# Designing a Helical Minibinder Against a Phage Tail Protein

## The starting design and how it sits

The target is a phage major tail protein of the TP901-1 family, from Eubacteriales; the sequence shown may be only one domain of it. Proteins of this kind stack to form the tube of a phage tail.

Target sequence: MYINIYGERSLIMAEIGAIRSRTAQANYLKVENKFEFLGLGFKDLDEEPGAQTKSTRYINDKSTSKSITGYEWQSGFNIDQIRSEKAIDYIMKIAEEQKIGSDAETDYVIVDMDKKVTGGAPTAEEYEARQFHIAIEVNKTGSDDGLMTGEGNFHGIGDVTLGTFDVKTLTFKAKK

The binder is a 63-residue minibinder: two helices joined by a loop.

Starting design: GKSLEEQIDELAVEILEIHRRMEKLAEEASGDDVDIVIEYGDLAREMEKKLDEQEKLIEELEQ

In silico complex, binder last:
């Protein structure tokens, strides 16, 4: 496709600008002790870091100061109930079987696919990644045009673990 | 050879083609399809290289 007119070129360059501002991510959910890629059926996986702040005025300051005191991380999800996808079936069963506590918990990894780790074995496919332990909340199930749907949130438990993820071996390695 | 503007435009087309391919792979890949995720990663790296190359050409054009 050639850029033949000024209007089309301008729209193309705006789209390139949007692509520059985004990272290429891959998302994985641990199901039955194996990480499953979240692709088919996942319409939305938006991250909310949930930074918490505290406002303090120190004795010698004339104005308040803010500090970050913690994070209430979460990620929303919207899915089509494609039950042949192990991750989707797993998520829906949490609600269907009314699982609680640790039975509704697993690990979740977000992989930065544009940040490949260099210097490893030639066959390695390692990328910078973040691992969360999460509780899965299914808020709503429904039907859209006859297709069964689901939505909810992943809630972070404890701190994020920084590390790397190998997309061939499906293994996360924590960095100290 | 090709002008800076022509090179920038050719890279834009290539970047969009890669991005659209990546979107399709991400939407359609089953959770156990390791080969498709590897292709996605390869495309992400290729796209990043072309974005960097294009940015350099834009900077040259603007001086």

Every structure and every binding outcome here comes from computer prediction; nothing was measured.

In the starting model, helix 1 lies along a target helix. Binder Asp9 forms a salt bridge with target Arg9, while Ala12, Ile15 and Leu16 rest against target Ile12, Met13 and Ile16. The loop meets a target strand and its neighbouring loop: the backbone of binder Ala29 pairs with that of target Leu40, the backbone of Gly31 with that of Phe37, and Ser30 hydrogen-bonds to Glu85. Helix 2 reaches target Met113, Lys116, Glu125 and Tyr127 through Tyr40 and Arg45, and further along holds target Arg20 through Leu51, Gln54 and Glu55.

Each variant below is compared with the template, meaning the best design so far.

## Helix 1 and the loop

What happens when Ile8, early in helix 1, becomes methionine? Predicted binding is reduced by Ile8Met, and the template stays as it is. Ile8 makes only light contact with target Arg9 and Met13, and Met8 makes none that lasts. Nearby, binder Asp9 loses its salt bridge with target Arg9, and Ala12 loses its contact with target Ile16. The lost pairing of opposite charges probably contributes.

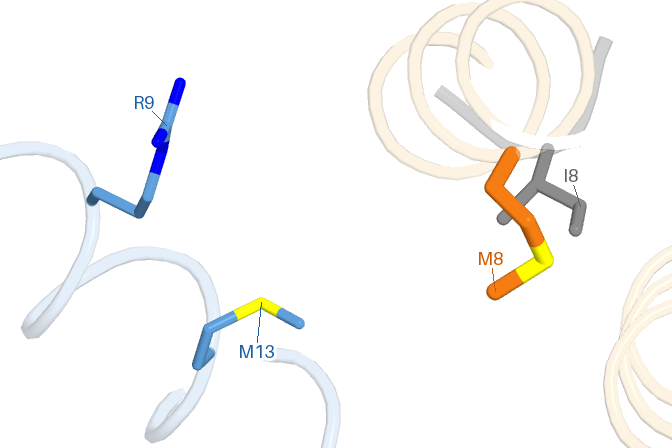
Close-up of Ile8Met near target Arg9 and Met13, with the old side chain gray, the new one orange and the target's residues blue. Each close-up shows one of several predicted models, with close polar atoms joined by dashes; the discussion ignores those that don't recur across predictions.

Can the loop take a leucine at Ser30? Ser30Leu is expected to be a weaker binder, so the template is kept. Ser30 hydrogen-bonds to target Glu85. Leu30 cannot make that bond with its side chain, which likely matters, and the whole binder settles in a different pose, where Leu30 only grazes target Ile19 and Thr23.

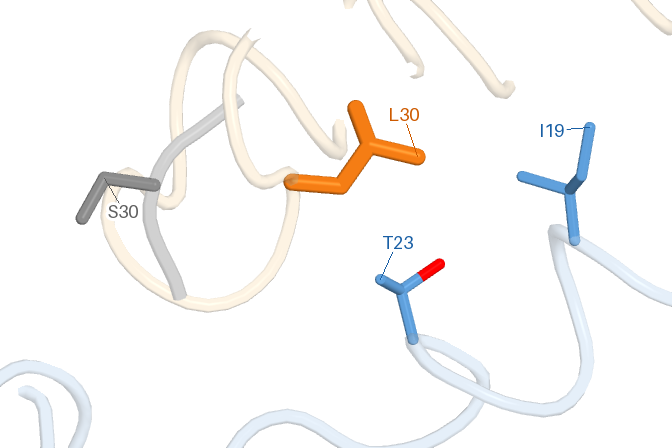
Close-up of Ser30Leu near target Ile19 and Thr23, with the old binder laid onto the new pose.

How does helix 1 respond to methionine in place of Ile15? The modelled interaction gets much weaker with Ile15Met, and the template is unchanged. Ile15 sits against target Ile16, a greasy side chain meeting another. Met15 cannot be placed reliably in the model, so there are no new contacts to explain the size of the drop.

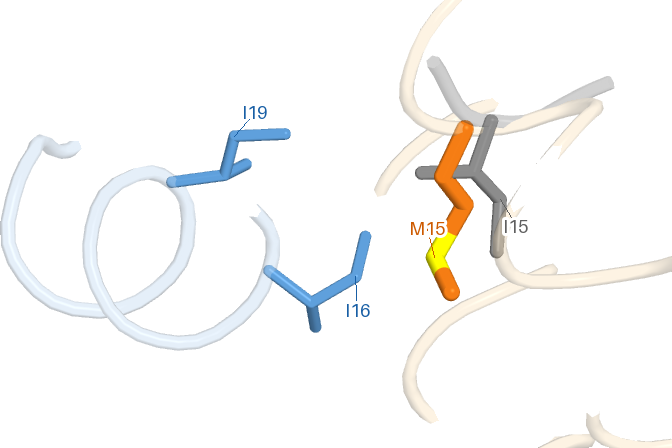
Close-up of Ile15Met near target Ile16 and Ile19.

## From the loop into helix 2

Does proline suit the loop at Asp32? With Asp32Pro, predicted binding is greatly reduced, and the template carries on without it. Asp32 only brushes target Glu36, and since both are acidic, losing that contact hardly looks costly. The position of Pro32 is uncertain in the model. Proline's rigid ring may restrict the loop, but the contacts cannot confirm it.

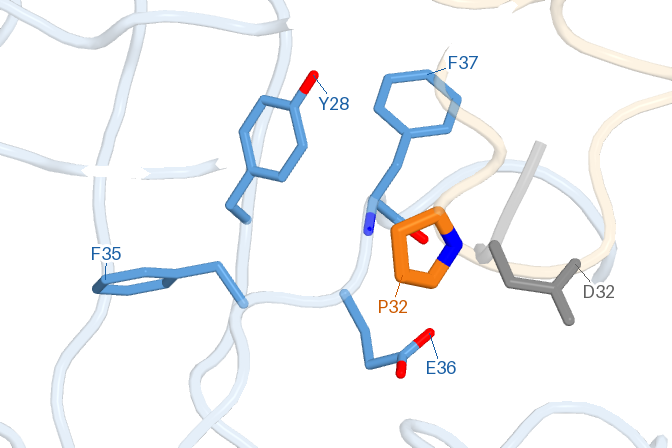
Close-up of Asp32Pro near target Tyr28, Phe35, Glu36 and Phe37, with the variant laid onto the earlier design's pose.

What if Met47, in helix 2, becomes arginine? Met47Arg is expected to be a stronger binder and becomes the new template. Both side chains lie against target Ile19. Elsewhere, binder Glu23 gains a salt bridge with target Arg22, and binder Asp42 no longer sits close to the like-charged target Glu125. Arginine's carbon chain can cover a greasy residue while its charged end stays in water, which may be why it suits this spot.

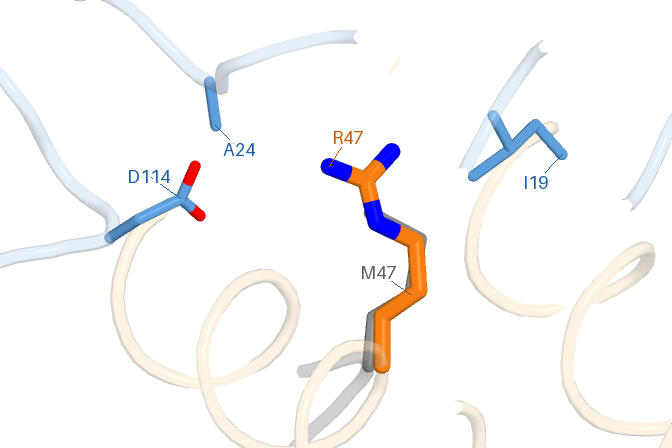
Close-up of Met47Arg near target Ile19, Ala24 and Asp114.

Gly41 has no side chain; what does a phenylalanine do there? The modelled interaction gets much weaker with Gly41Phe, and the template stays put. Yet Phe41 gains broad contact with target Ala26, Val111, Met113, Tyr127 and Val167, where Gly41 only skimmed Met113 and Tyr127. Other changes are mixed. Binder Asp32 gains a salt bridge with target Lys86 but nears the like-charged Glu36, and Asp42 is again close to Glu125. The Glu23 salt bridge with Arg22 is lost, as are the Gly31 backbone pairing with Phe37 and the Val37 contact with Val167. These contacts do not settle why so much is lost.

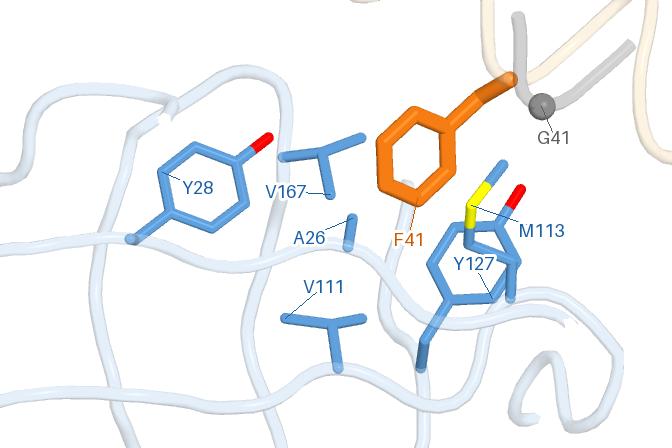
Close-up of Gly41Phe near target Ala26, Tyr28, Val111, Met113, Tyr127 and Val167.

Does the same phenylalanine fare differently when Gln54Leu and Glu62Asn accompany Gly41Phe? Predicted binding is greatly reduced for this triple variant, which is not carried forward. In the template, Gln54 hydrogen-bonds to target Arg20 and Glu62 has no lasting contact. None of the three new side chains can be placed with confidence, so the drop cannot be assigned to any one mutation.

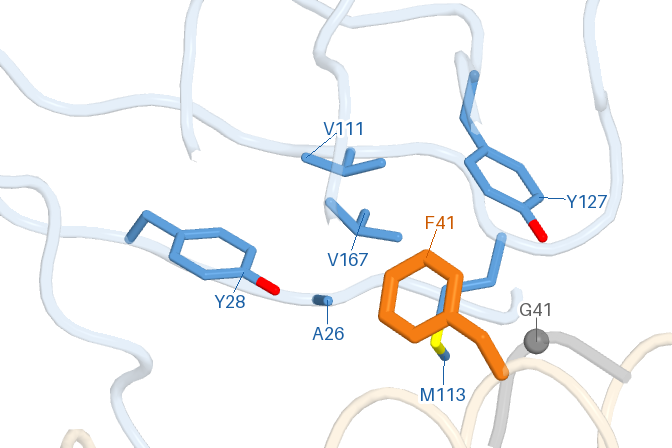
Close-up of Gly41Phe, from the variant with Gln54Leu and Glu62Asn, near target Ala26, Tyr28, Val111, Met113, Tyr127 and Val167.

## The far half of helix 1

Could a lysine at Ala26 be useful? Predicted binding is improved by Ala26Lys, which joins Met47Arg in the template. Ala26 only skims target Phe37, Gly39 and Leu40. The Lys26 side chain hydrogen-bonds to the backbone of target Gln25 and lies against Phe37. Its greater length and its polar end probably explain the gain, which comes even though binder Asp42 is once more near target Glu125.

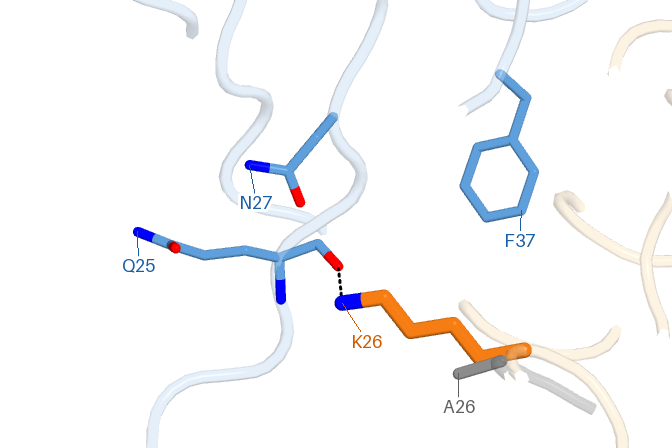
Close-up of Ala26Lys near target Gln25, Asn27 and Phe37.

How does helix 1 cope with proline at His19? His19Pro is expected to be a weaker binder, and the template remains. His19 touches target Ile19 and Arg22 and hydrogen-bonds to Arg22, whereas Pro19 keeps only the Ile19 contact. New contacts from binder Ala44 to target Asp114 and from Gln54 to Met13 do not make up for it. Proline's side chain cannot form the hydrogen bond, a likely part of the loss.

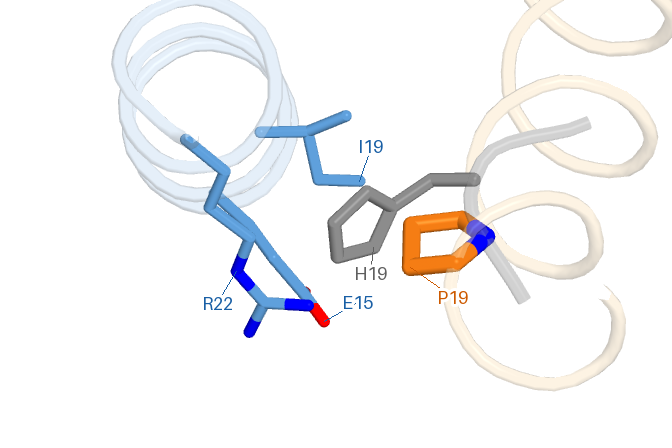
Close-up of His19Pro near target Glu15, Ile19 and Arg22.

## The loop and the helix 2 positions

What does a larger greasy residue, leucine, do at Ala29? The modelled interaction gets much weaker with Ala29Leu, so the template is retained. On paper little changes: residue 29 still touches target Phe37, and its backbone still pairs with that of Leu40. Asp42 even moves away from the like-charged Glu125. Leucine's extra bulk may fit poorly, though the contacts themselves do not show it.

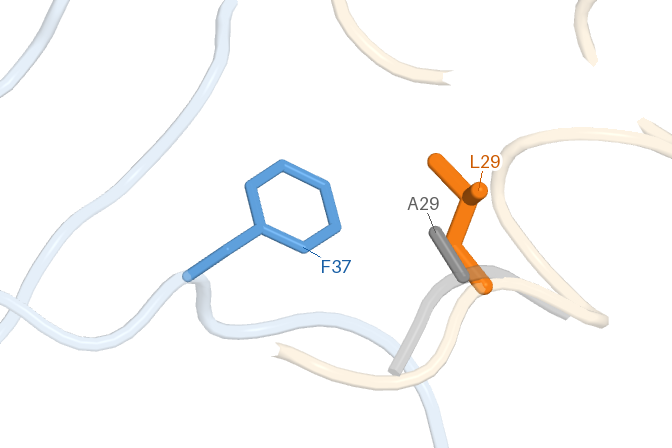
Close-up of Ala29Leu near target Phe37.

And if Arg47 goes back to methionine, now that Lys26 is present? Arg47Met is expected to be a much weaker binder, and arginine stays in the template. Arg47 lies against target Ile19, while Met47 has no reliable position in this model. The result agrees with the earlier exchange at this position, where arginine was also favored.

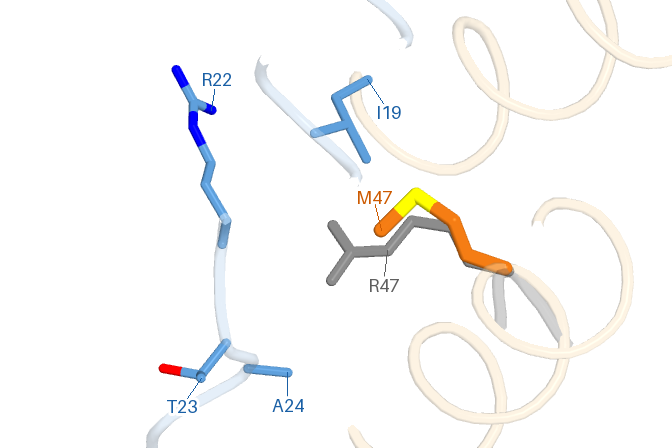
Close-up of Arg47Met near target Ile19, Arg22, Thr23 and Ala24, with the variant laid onto the earlier design's pose.

Is isoleucine, branched differently from leucine, any easier to fit at Ala29? Predicted binding is greatly reduced by Ala29Ile, and the template does not change. Again the contacts with target Phe37 and Leu40 survive. Binder Asp32 gains a salt bridge with target Lys34 but nears Glu36, and Tyr40 loses its contact with Ala24. As with leucine, added bulk is a reasonable suspect, not a proven cause.

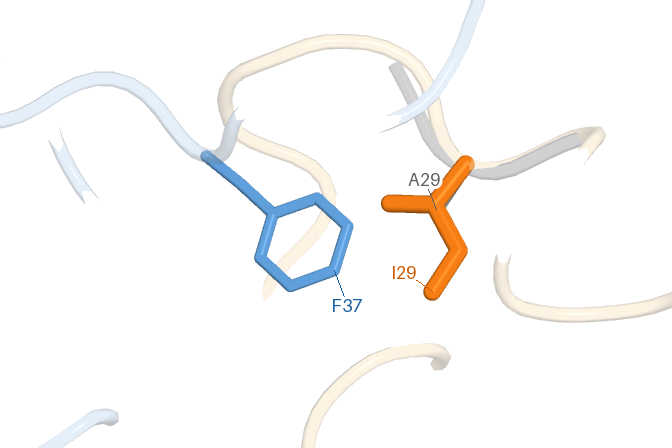
Close-up of Ala29Ile near target Phe37.

What comes of combining Glu27Asp, Ser30Val and Tyr40Phe? The modelled interaction gets weaker, and the template is kept. Asp27 keeps the light touch of Glu27 on target Gly39 and Leu40, and Phe40 keeps Tyr40's contacts with Ala24 and Met113. Val30 leans on target Glu85 but loses the hydrogen bond of Ser30, while Lys26 loses Phe37. Valine's inability to replace that bond may contribute, but the three mutations are not separated.

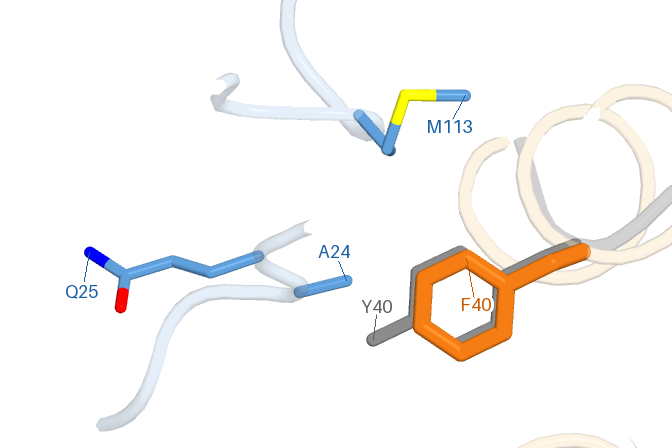
Close-up of Tyr40Phe near target Ala24, Gln25 and Met113.

## The broad face of helix 2

What do Ile38Gln, Gly41Phe and Arg45Gln do together? This variant is expected to be a stronger binder, and all three mutations enter the template. Ile38 rests on target Glu125 and Lys168, and Gln38 hydrogen-bonds to Glu125 instead. Phe41 spreads over target Ala26, Tyr28, Val111, Met113, Tyr127 and Val167. Arg45 sits close to the like-charged Lys116 and hydrogen-bonds to Tyr127; the Gln45 side chain bonds to the backbone of Met113 and still touches Lys116 and Tyr127.

Binder Ala12 gains target Met13 and Tyr40 gains Phe37, while Gly31 loses its backbone pairing with Phe37, Val34 loses Lys168 and Val37 loses Val167. Removing a like-charge clash at position 45 may help, but credit belongs to the set. Phe41 did badly in earlier templates that lacked Lys26, and nothing isolates what changed its fortunes.

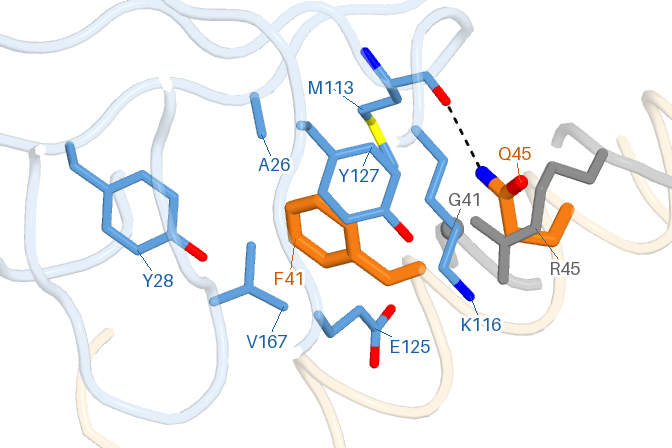
Close-up of Gly41Phe and Arg45Gln near target Ala26, Tyr28, Met113, Lys116, Glu125, Tyr127 and Val167.

## Helix 1, the loop and the Arg20 contact

Does the shape of the greasy residue at Leu16 matter? With Leu16Ile, predicted binding is essentially unchanged, and the template keeps leucine. Both residues touch target Ile12, Glu15 and Ile16. Binder Ile15 gains target Ile19, while Ala12 loses Met13. The similar size and greasiness of the two side chains fit this result.

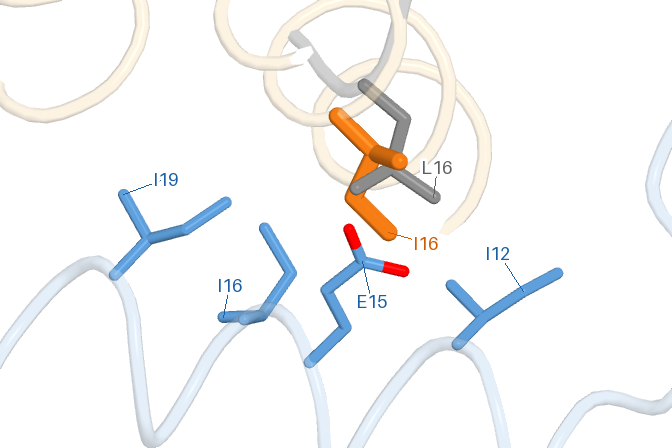
Close-up of Leu16Ile near target Ile12, Glu15, Ile16 and Ile19.

What follows from Val13Arg, Ser30Tyr and Gly31Val in one variant? The modelled interaction gets much weaker, and none of the three is adopted. Residue 13 has no lasting contact before or after. Tyr30 loses the hydrogen bond of Ser30 to target Glu85, and Val31 touches Glu85 but loses Gly31's backbone hydrogen bond to it. Ala29 also loses its backbone pairing with Leu40, Ala12 loses Met13 and Phe41 loses Tyr28. A new salt bridge from binder Glu5 to target Arg9 does not compensate. Bulk in the loop may be to blame, though the mutations cannot be told apart.

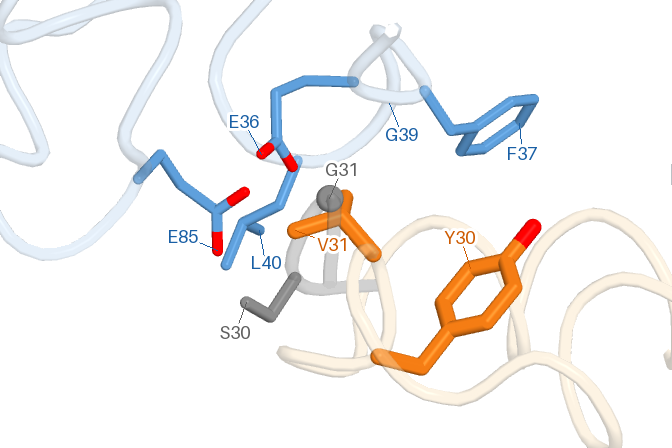
Close-up of Gly31Val and Ser30Tyr near target Glu36, Phe37, Gly39, Leu40 and Glu85.

Can a shorter acid, aspartate, stand in for Glu55? Predicted binding is about the same with Glu55Asp, so the template stays. Either residue forms a salt bridge with target Arg20, and the retained negative charge probably accounts for the tie. The backbone hydrogen bond from Leu51 to Arg20 is lost without visible cost.

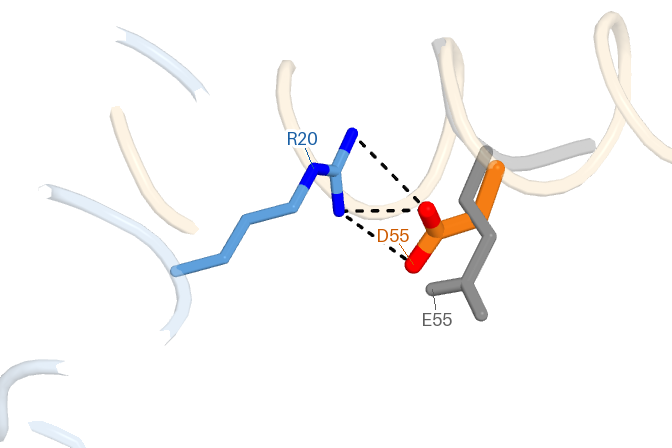
Close-up of Glu55Asp near target Arg20.

Will methionine do the work of Leu51? Leu51Met leaves predicted binding unchanged, and leucine is kept. Both residues touch target Arg20 and hydrogen-bond to it through their backbone, so a similar greasy side chain appears to be enough. Ala12 loses Met13 here too.

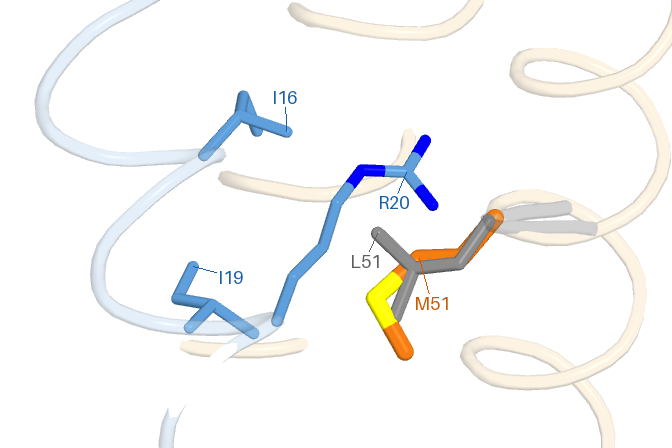
Close-up of Leu51Met near target Ile16, Ile19 and Arg20.

## The best design

The overall best is the template carrying Ala26Lys, Ile38Gln, Gly41Phe, Arg45Gln and Met47Arg. It is expected to be a much stronger binder than the starting design.

Final design: GKSLEEQIDELAVEILEIHRRMEKLKEEASGDDVDIVQEYFDLAQEREKKLDEQEKLIEELEQ

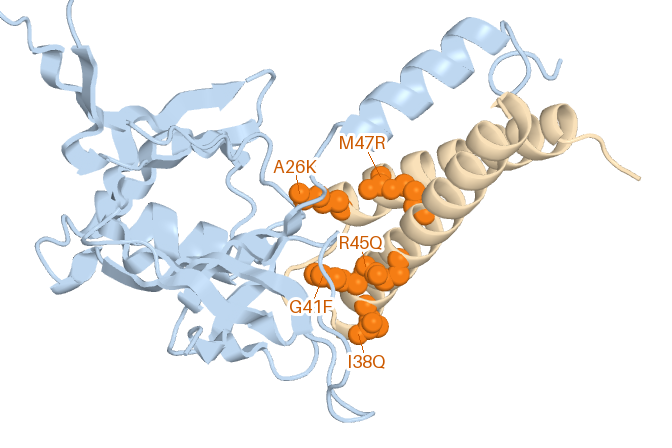
The whole final complex, with the target pale blue, the binder pale orange, and the side chains that differ from the start shown as orange spheres.

## What this target wants from a binder

Along helix 1, the predictions favor compact greasy residues at 12, 15 and 16 against target Ile12, Met13 and Ile16. Isoleucine and leucine are interchangeable at 16, but methionine is disfavored at 8 and 15. An acid at 9 can pair with target Arg9. Histidine is preferred to proline at 19, and a long, polar-ended lysine at 26 reaches Gln25 and Phe37.

The loop wants small residues. Alanine at 29 is favored over leucine and isoleucine, and serine at 30 over leucine. Valine and tyrosine at 30, and valine at 31, appeared only in weaker combinations, so the case against them is less certain. Proline at 32 is best avoided.

On helix 2, arginine at 47 is favored over methionine in both templates where the two were compared. Phenylalanine at 41 covers a broad greasy patch, but is favored only alongside glutamines at 38 and 45, with Lys26 and Arg47 already present; treat these as a package. Near target Lys116, a neutral polar residue at 45 avoids a like-charge contact. For target Arg20, the predictions favor an acid at 55, either glutamate or aspartate, and a greasy leucine or methionine at 51.

The broader lesson is that a new contact is no guarantee of a better design: the same Phe41 patch appears in both a much weaker variant and a stronger one.